Mutational analysis of a minibinder against a Bradyrhizobium DMP19 domain protein

The target is the DNA mimic protein DMP19 C-terminal domain-containing protein from Bradyrhizobium.

Target sequence: MRNADPDAFINTAIEVGSRALRDGRGIGALDADQRLVYLISEAEVLCDMEGIDSFLDRYFPQWMEETASAFAEVGAAEIAVALRAIDADTIHEDPLLDRANDLITSRAGYGYEAVRQAVERRLTKRSP

Starting binder sequence: PTREELEYLIEKVEKNIELYEQAIAARPRMSDGEFAYEFNKLANYLESLKDRGERYRAELEALS

Here is the predicted structure of the unmutated complex.
């Protein structure tokens, strides 16, 4: 079903993403607009509650570029740069991980309204 | 995992459950959309945390 309301889309994306993980299907089952929301929400929760290592355990390396791009899209340029600095060669460098974690937990450069506006733009592009 | 590692993980999980439940009870004023977003993120995380705690406790009892 098409969802023109950005707030409703955001909540649906979280529920669908959580169900996909619980069912073992992975977040590849989500469409790209849902993944934008879900990856940001997962980065927020995991960094807030456990630290970025938990996010990396689940999403590195396959989803890292998409996560960085999602943060860039919502205006979080510093978060995007920090995430892109983490790769197979650097994933064990504590200062890089701490930097990304601090930026995400402080919501550097964005807030919910920025996520909502990015979703709104994406939903506008879906409508002919 | 060792007994000591499991005991540490259980303590961490139980502490996080307590903090999360306090956050839900104290939820700050925000727009309806933002509140739903924050609530749904934390509710899904709480369910996963409870599942992990049950698994860790089962593993700990198996070490006896």
């Amino acid at each position: 079903m098409r969802n023109a309301d950005p707030d409703a889309f955001i909540n649906t994306a979280i529920e669908v993403g959580s169900r996909a993980l619980r069912d073992g299907r992975g977040i590849g089952a989500l469409d790209a607009d849902q993944r934008l929301v879900y990856l940001i929400s997962e980065a927020e929760v995991l960094c807030d509650m456990e630290g970025i290592d938990s996010f990396l355990d689940r999403y590195f390396p396959q989803w890292m570029e998409e996560t960085a791009s999602a943060f860039a899209e919502v205006g979080a340029a510093e978060i995007a740069v920090a995430l892109r600095a983490i790769d197979a060669d650097t994933i064990h460098e504590d200062p890089l991980l701490d930097r990304a974690n601090d930026l995400i937990t402080s919501r550097a450069g964005y807030g919910y309204e920025a996520v909502r506006q990015a979703v709104e733009r994406r939903l506008t592009k879906r409508s002919p | 995992p060792t007994r000591e590692e499991l005991e540490y993980l259980i303590e961490k999980v139980e502490k996080n459950i307590e903090l999360y439940e306090q956050a839900i009870a104290a939820r700050p004023r925000m727009s309806d959309g933002e509140f739903a977003y924050e609530f749904n993120k934390l509710a899904n995380y709480l369910e996963s945390l409870k599942d992990r705690g049950e698994r860790y406790r089962a593993e700990l009892e198996a070490l006896s």

Nothing was measured experimentally; all structures and effects on binding are model predictions.

Variant 1 introduces A36K, Y37I and K41E into the starting binder. A36 grazes target N11, while Y37 lies against target I10, I14, S41, E44 and Y112 and hydrogen-bonds to E44. Binder K41 touches target S41 and V45 and forms a salt bridge with E44, close to the like-charged R107. After these mutations, the binder is predicted to bind far more loosely, and no reliable pose emerges. Removing both polar partners of target E44 and placing a negative charge beside it is a plausible cause.

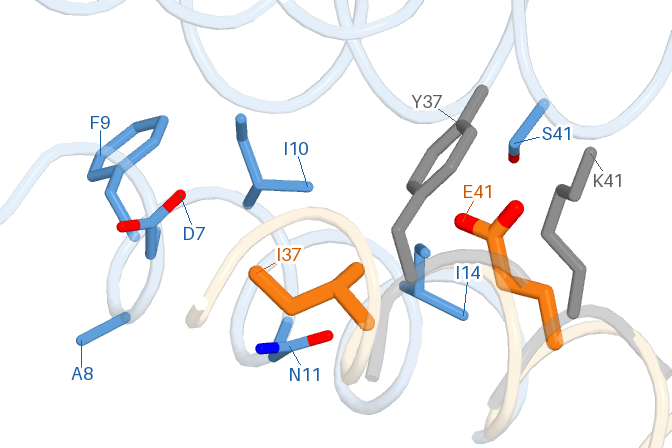
Y37I and K41E overlaid on the earlier pose near target I10, I14 and S41, with old side chains gray, new ones orange and target residues blue. The close-ups each come from a single predicted structure, whose polar contacts are dashed; the text goes by what most predictions agree on, which may be fewer bonds.

Variant 2 combines N16I, G33F and Y37R. N16 lightly touches target M49, G33 skims target D7 and Y112, and Y37 covers the patch around target I10 and I14. With these mutations, the binder is expected to bind much less tightly. It cannot be placed with confidence, perhaps because a charged arginine suits the target's isoleucines poorly.

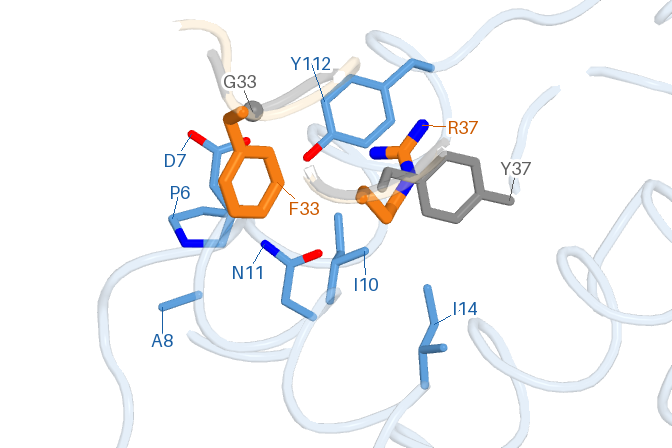
Y37R and G33F overlaid on the earlier pose near target D7, I10, I14 and Y112.

Variant 3 carries E34R, Y37H and R52K. Binder E34 and Y37 both rest on target Y112, and R52 forms a salt bridge with target E50. The predicted change in binding is a large decrease, with no dependable pose. The smaller, more polar histidine may fill the tyrosine's site badly, though its effect is not isolated.

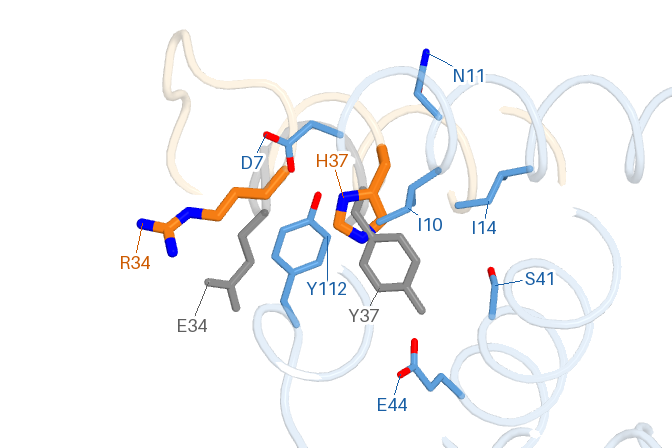
Y37H and E34R with target I10, I14, E44 and Y112.

Variant 4 makes Y37F, K41Y and R52K, replacing both residues that bond to target E44 and the arginine paired with target E50. The modelled outcome is a strongly destabilized complex of uncertain geometry. Phenylalanine keeps the ring but lacks the hydroxyl, and K41Y removes a positive charge, so the loss may reflect leaving target E44 without its partners.

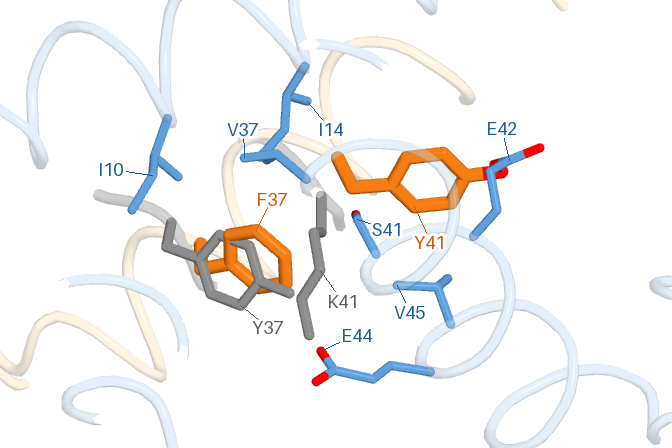
Y37F and K41Y with target I14, S41, E44 and V45.

Variant 5 introduces E11R, K12R and N44Q. E11 has no persistent contact, K12 just reaches target E50, and N44 rests on target S18. The prediction reads as no real difference in affinity, and the starting design remains the current lead. Binder Q44 spans target I14, E15 and S18 and hydrogen-bonds to R22, while binder N40 gains a bond to the backbone of target N11. Neither new arginine engages steadily, and the added contacts bring no evident benefit.

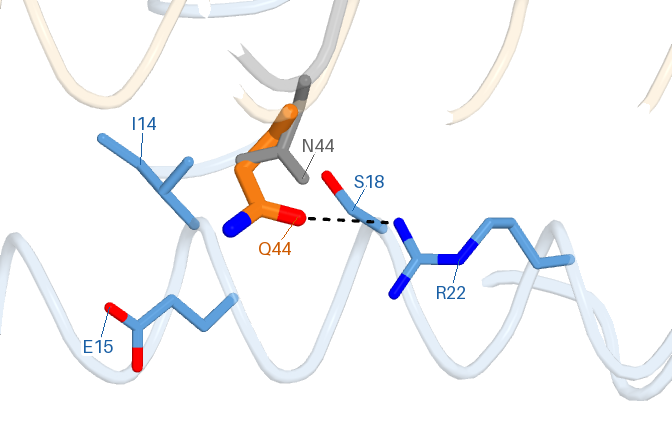
N44Q with target I14, E15, S18 and R22.

Variant 6 combines N16S, G33I and L42V. N16 has marginal contact with target M49, as G33 does with target D7 and Y112, and L42 has none that lasts. The computed binding outlook is negative, and the pose is unresolved. Both new hydrophobic residues are beta-branched and could weaken the binder's second helix, but no contacts are available to support this.

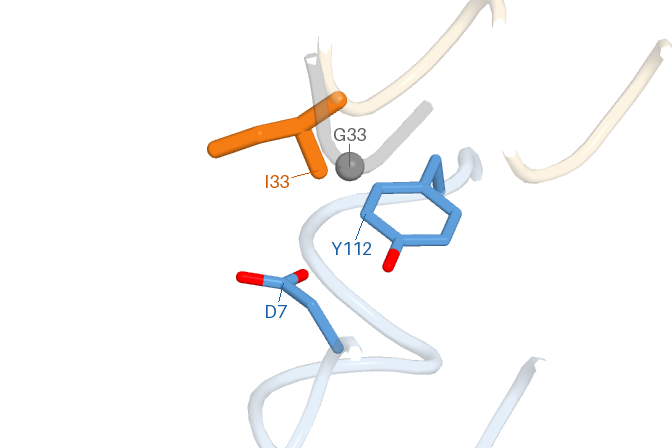
G33I with target D7 and Y112.

Variant 7 carries G33F, A36L and N44Y. The small G33 and A36 brush target D7, Y112 and N11, and N44 meets target S18. After these mutations, the binder is predicted to bind more loosely. F33 now presses against target D7, L36 against target N11, and Y44 against target I14, E15 and S18. Much of this surface is polar, so covering it with bulky groups may displace water without adequate compensation.

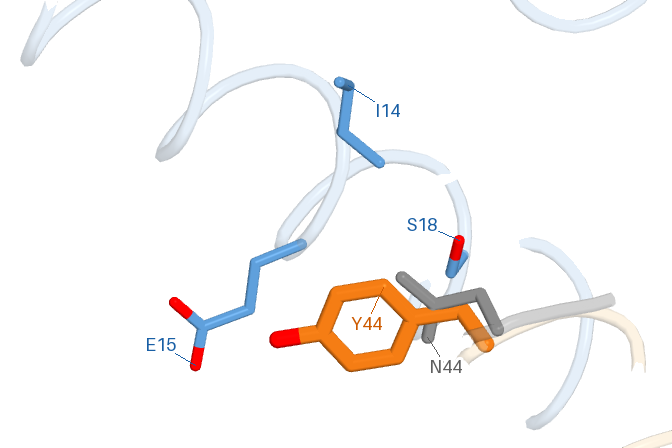
N44Y with target I14, E15 and S18.

Variant 8 makes N16L, R52E and S64R. N16 grazes target M49, R52 pairs with target E50, and the terminal S64 has no lasting contact. With these mutations, the binder is expected to bind about as tightly, and they are not retained. The salt bridge disappears and binder Y45 loses its hold on target E50. However, binder L16 now touches E50, binder Y20 hydrogen-bonds to it and meets target V45, and binder A23 reaches target M49. These first-helix gains may offset the losses.

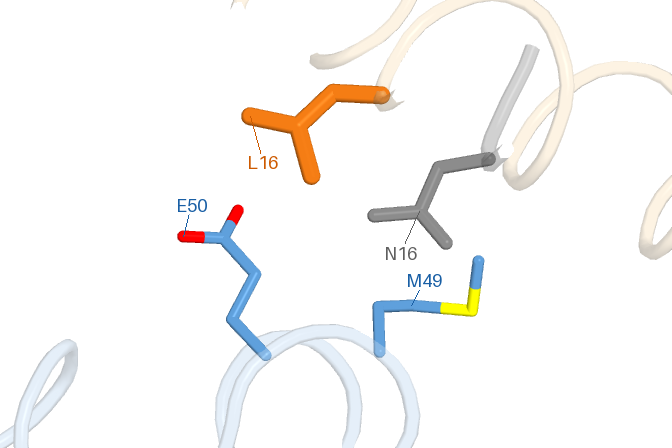
N16L with target M49 and E50.

Variant 9 introduces E34V, Y37N and K41R. E34 leans on target Y112, Y37 covers target I10 and I14, and both Y37 and K41 bond to target E44. The computed change in binding is a large decrease, without a trustworthy pose. Arginine preserves the charge at position 41, so loss of the aromatic ring is a likelier cause, though unproven.

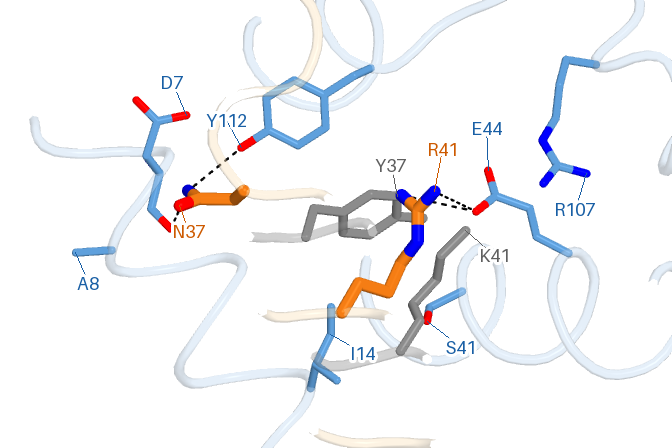
Y37N and K41R with target I14, S41, E44, R107 and Y112.

Variant 10 combines L6I, K12R and A23V in the binder's first helix. K12 lightly touches target E50, and the other two have no stable contact. The modelled outcome is a strongly stabilized complex, and this variant becomes the current lead. Binder R12 and K15 hydrogen-bond to the backbones of target M49 and D48, respectively, and binder K15 and L19 close around M49. Binder K41 loses contact with target V45.

The gain probably comes from recruiting the first helix to the interface. Binder I6 and V23 make no steady contact with the target but may adjust how that helix sits. K12R cannot take sole credit, particularly as variant 5 includes it without predicted benefit.

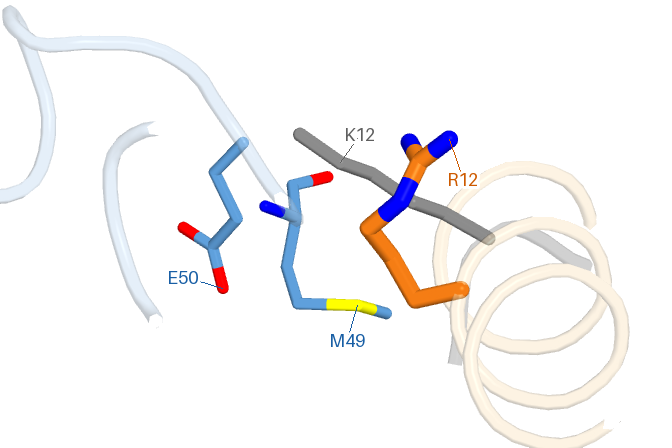
K12R with target M49 and E50, the old binder overlaid on the new pose.

Variant 11 adds A36S, E47L and R52E to the current lead. A36 skims target N11, E47 has no persistent contact, and R52 forms a salt bridge with target E50. The prediction reads as a gain in affinity, and all three mutations are carried forward. S36 still only skims target N11, L47 brushes target R22, and E52 is disengaged. Binder R12 trades its backbone bond to target M49 for a salt bridge with E50, and binder Y45 loses contact with target L46. Removing R52 may free target E50 to pair with R12, an arginine absent when R52E appears in variant 8.

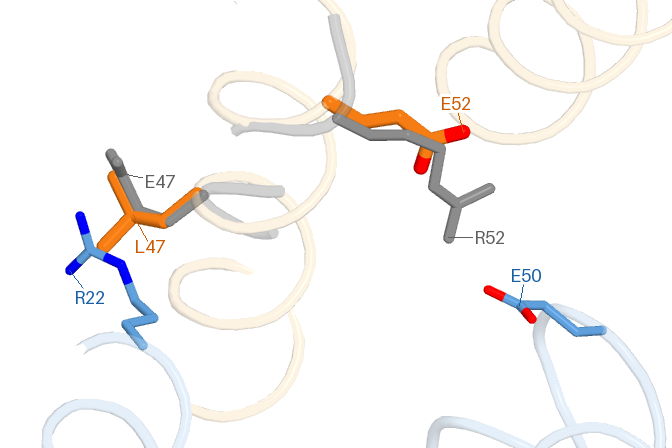
E47L and R52E with target R22 and E50.

Variant 12 carries G33P, Y37W and Y45M. G33 grazes target D7 and Y112, Y37 fills the site between target I10 and E44, and Y45 lies against target V45, M49 and E50, hydrogen-bonding to the last. The computed binding outlook is strongly negative. W37 keeps the bond to target E44 and adds target V37 and I40, P33 rests on target D7 and Y112, and M45 meets target V45, L46 and R58. Binder Y20 takes over the former contacts of Y45, but R12 and K15 lose their bonds to target E50 and D48. Those losses may outweigh the extra packing.

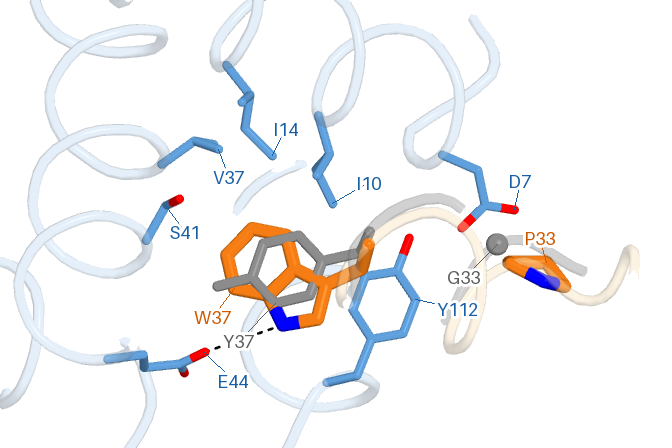
Y37W and G33P with target D7, I10, I14, V37, E44 and Y112.

Variant 13 makes G33F, E34M and Y45N. G33 and E34 sit by target Y112, and Y45 covers target V45, M49 and E50. After these mutations, the binder is predicted to bind far more loosely. The pose shifts, F33 only brushes target Y112, and neither M34 nor N45 holds a contact. Binder R12 and K15 again lose their bonds. As in variant 12, this suggests that the tyrosine at position 45 helps keep the first helix seated.

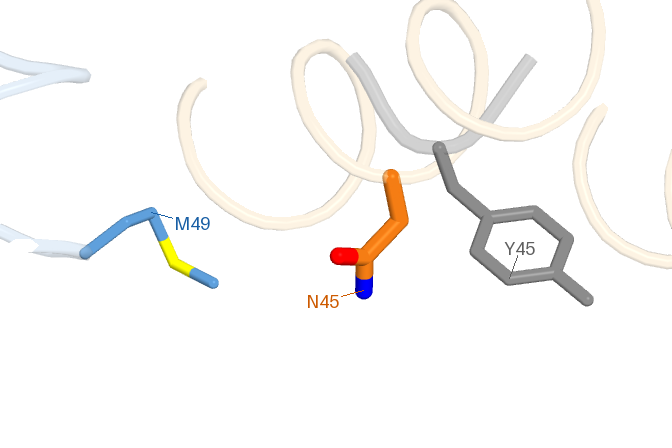
Y45N with target M49, the old binder overlaid on the new pose.

Variant 14 introduces L19F, G33D and Y37L. L19 rests on target M49, G33 lies near target D7, and Y37 covers target I10 and I14 while bonding to E44. With these mutations, the binder is expected to bind much less tightly, and no convincing pose is found. Leucine supplies neither ring nor hydrogen bond, and the new aspartate may be repelled by target D7.

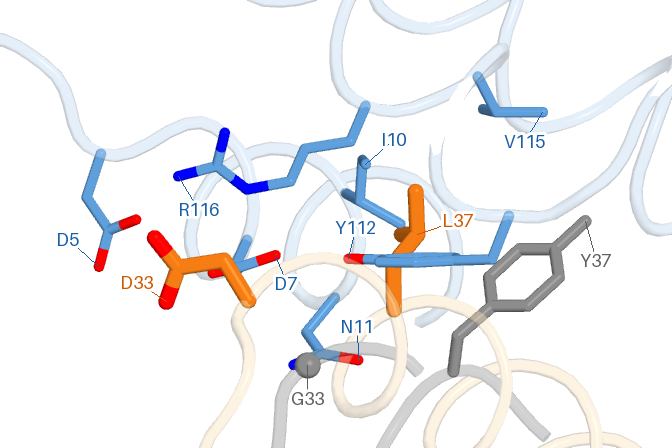
Y37L and G33D overlaid on the earlier pose near target D7, I10, N11 and Y112.

Variant 15 combines R12F, S36P and N44I. R12 pairs with target E50, S36 just reaches target N11, and N44 hydrogen-bonds to target S18 in the current lead. The predicted change in binding is a large decrease, with the placement left uncertain. Two polar interactions become impossible and proline probably distorts the second helix, any of which could contribute.

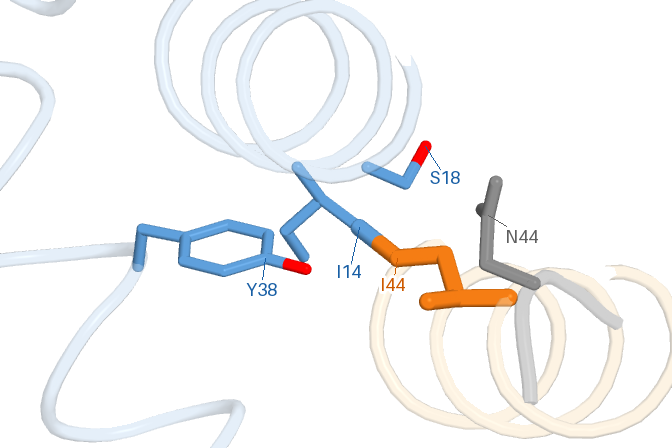
N44I with target I14, S18 and Y38.

Variant 16 carries K15H, S31Q and K41L. K15 bonds to the backbone of target D48 and lies along M49, the binder's loop residue S31 grazes target Y112, and K41 pairs with target E44. The modelled outcome is a strongly destabilized complex with no reliable pose. Binder Y37 is unchanged, which suggests that it cannot compensate for losing both lysines.

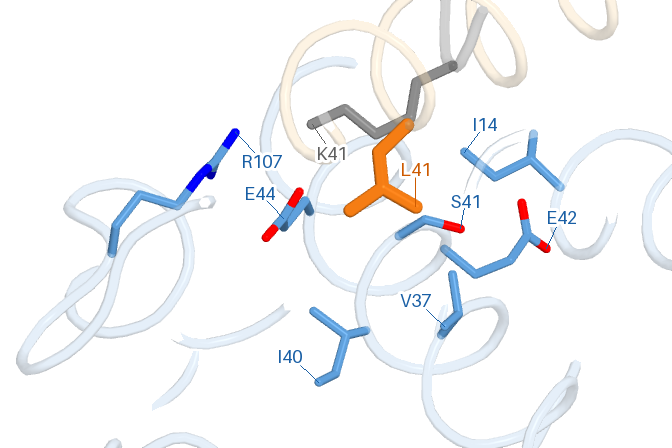
K41L overlaid on the earlier pose near target S41, E44 and R107.

Variant 17 makes K15A, S31W and Y37L. K15 engages target D48 and M49, S31 skims target Y112, and Y37 sits among target I10, I14 and E44. The prediction reads as a large loss in affinity, and the binder has no well-defined position. The shorter side chains at positions 15 and 37 probably weaken the grip of both helices at once.

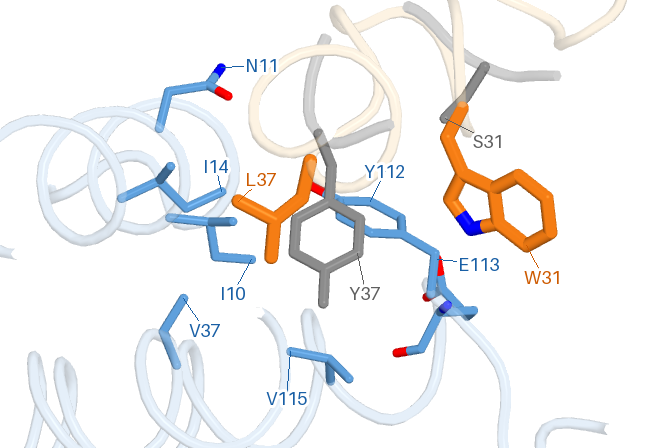
Y37L and S31W overlaid on the earlier pose near target I10, I14 and Y112.

Variant 18 introduces L19F, S36Q and L42H. L19 lies against target M49, while S36 and L42 lightly touch target N11 and V45, respectively. The computed binding outlook is neutral, and the current lead is kept. F19 contacts target D48 and M49, Q36 rests on target N11, H42 brushes target M49, and binder K41 regains target V45. These positions appear to accommodate the new side chains without net benefit.

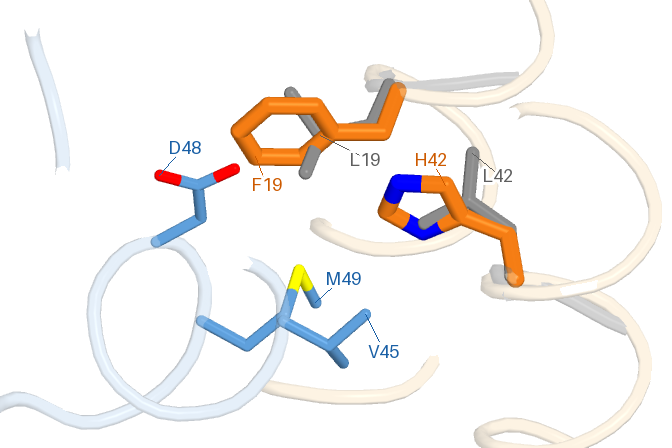
L19F and L42H with target V45, D48 and M49.

Variant 19 combines K15R, Y37R and N40Q. The original residues hydrogen-bond to the target's D48 backbone, E44 and N11, respectively. After these mutations, the binder is predicted to bind far more loosely, with no credible pose. K15R and N40Q are conservative, so a charge in place of the Y37 ring is the likeliest cause, as in variant 2.

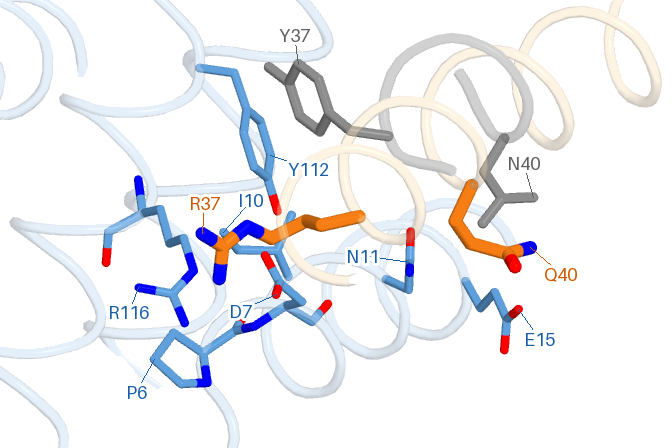
Y37R and N40Q overlaid on the earlier pose near target D7, I10, N11 and Y112.

The best design overall is variant 11, which carries L6I, K12R, A23V, A36S, E47L and R52E. It is predicted to bind far better than the starting design, and its interface is modelled with confidence.

Final binder sequence: PTREEIEYLIERVEKNIELYEQVIAARPRMSDGEFSYEFNKLANYLLSLKDEGERYRAELEALS

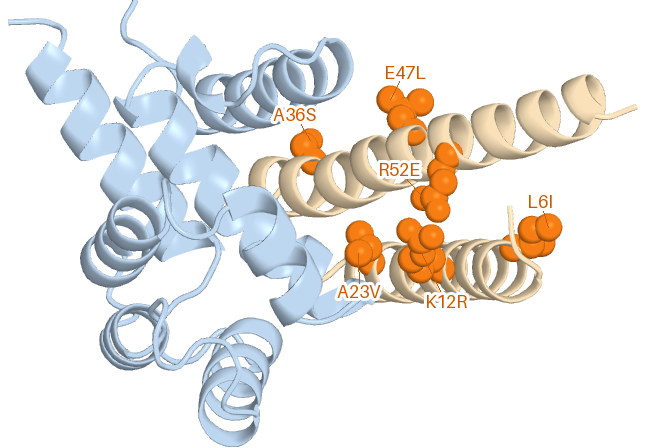
The final complex, with the target pale blue, the binder pale orange and side chains that differ from the start as orange spheres.

The predictions favor a binder that engages this target with two helices. On the second helix, they favor tyrosine at position 37, with its ring against target I10, I14, S41 and Y112 and its hydroxyl bonded to E44. They also favor lysine at 41 to pair with target E44, and tyrosine at 45 to cover target V45 and M49 and bond to E50. Every variant replacing one of these three fares far worse in the model, even with a similar side chain, although each also carries other mutations. Around them, binder E34 rests on target Y112, binder N40 and N44 hydrogen-bond to target N11 and S18, and binder D51 forms a salt bridge with target R22.

On the first helix, the favored arrangement is arginine at 12 for target E50, lysine at 15 for the backbone of target D48, and a hydrophobic residue at 19 against target M49. A positive charge at binder position 52 appears dispensable. The predictions argue against removing the partners of target E44 and, less directly, against placing proline in the second helix or enlarging binder G33, whose replacements all occur in poorer variants. Added contact alone is a poor guide, since larger side chains at binder positions 33, 36 and 44 can touch more of the target with no predicted gain in binding.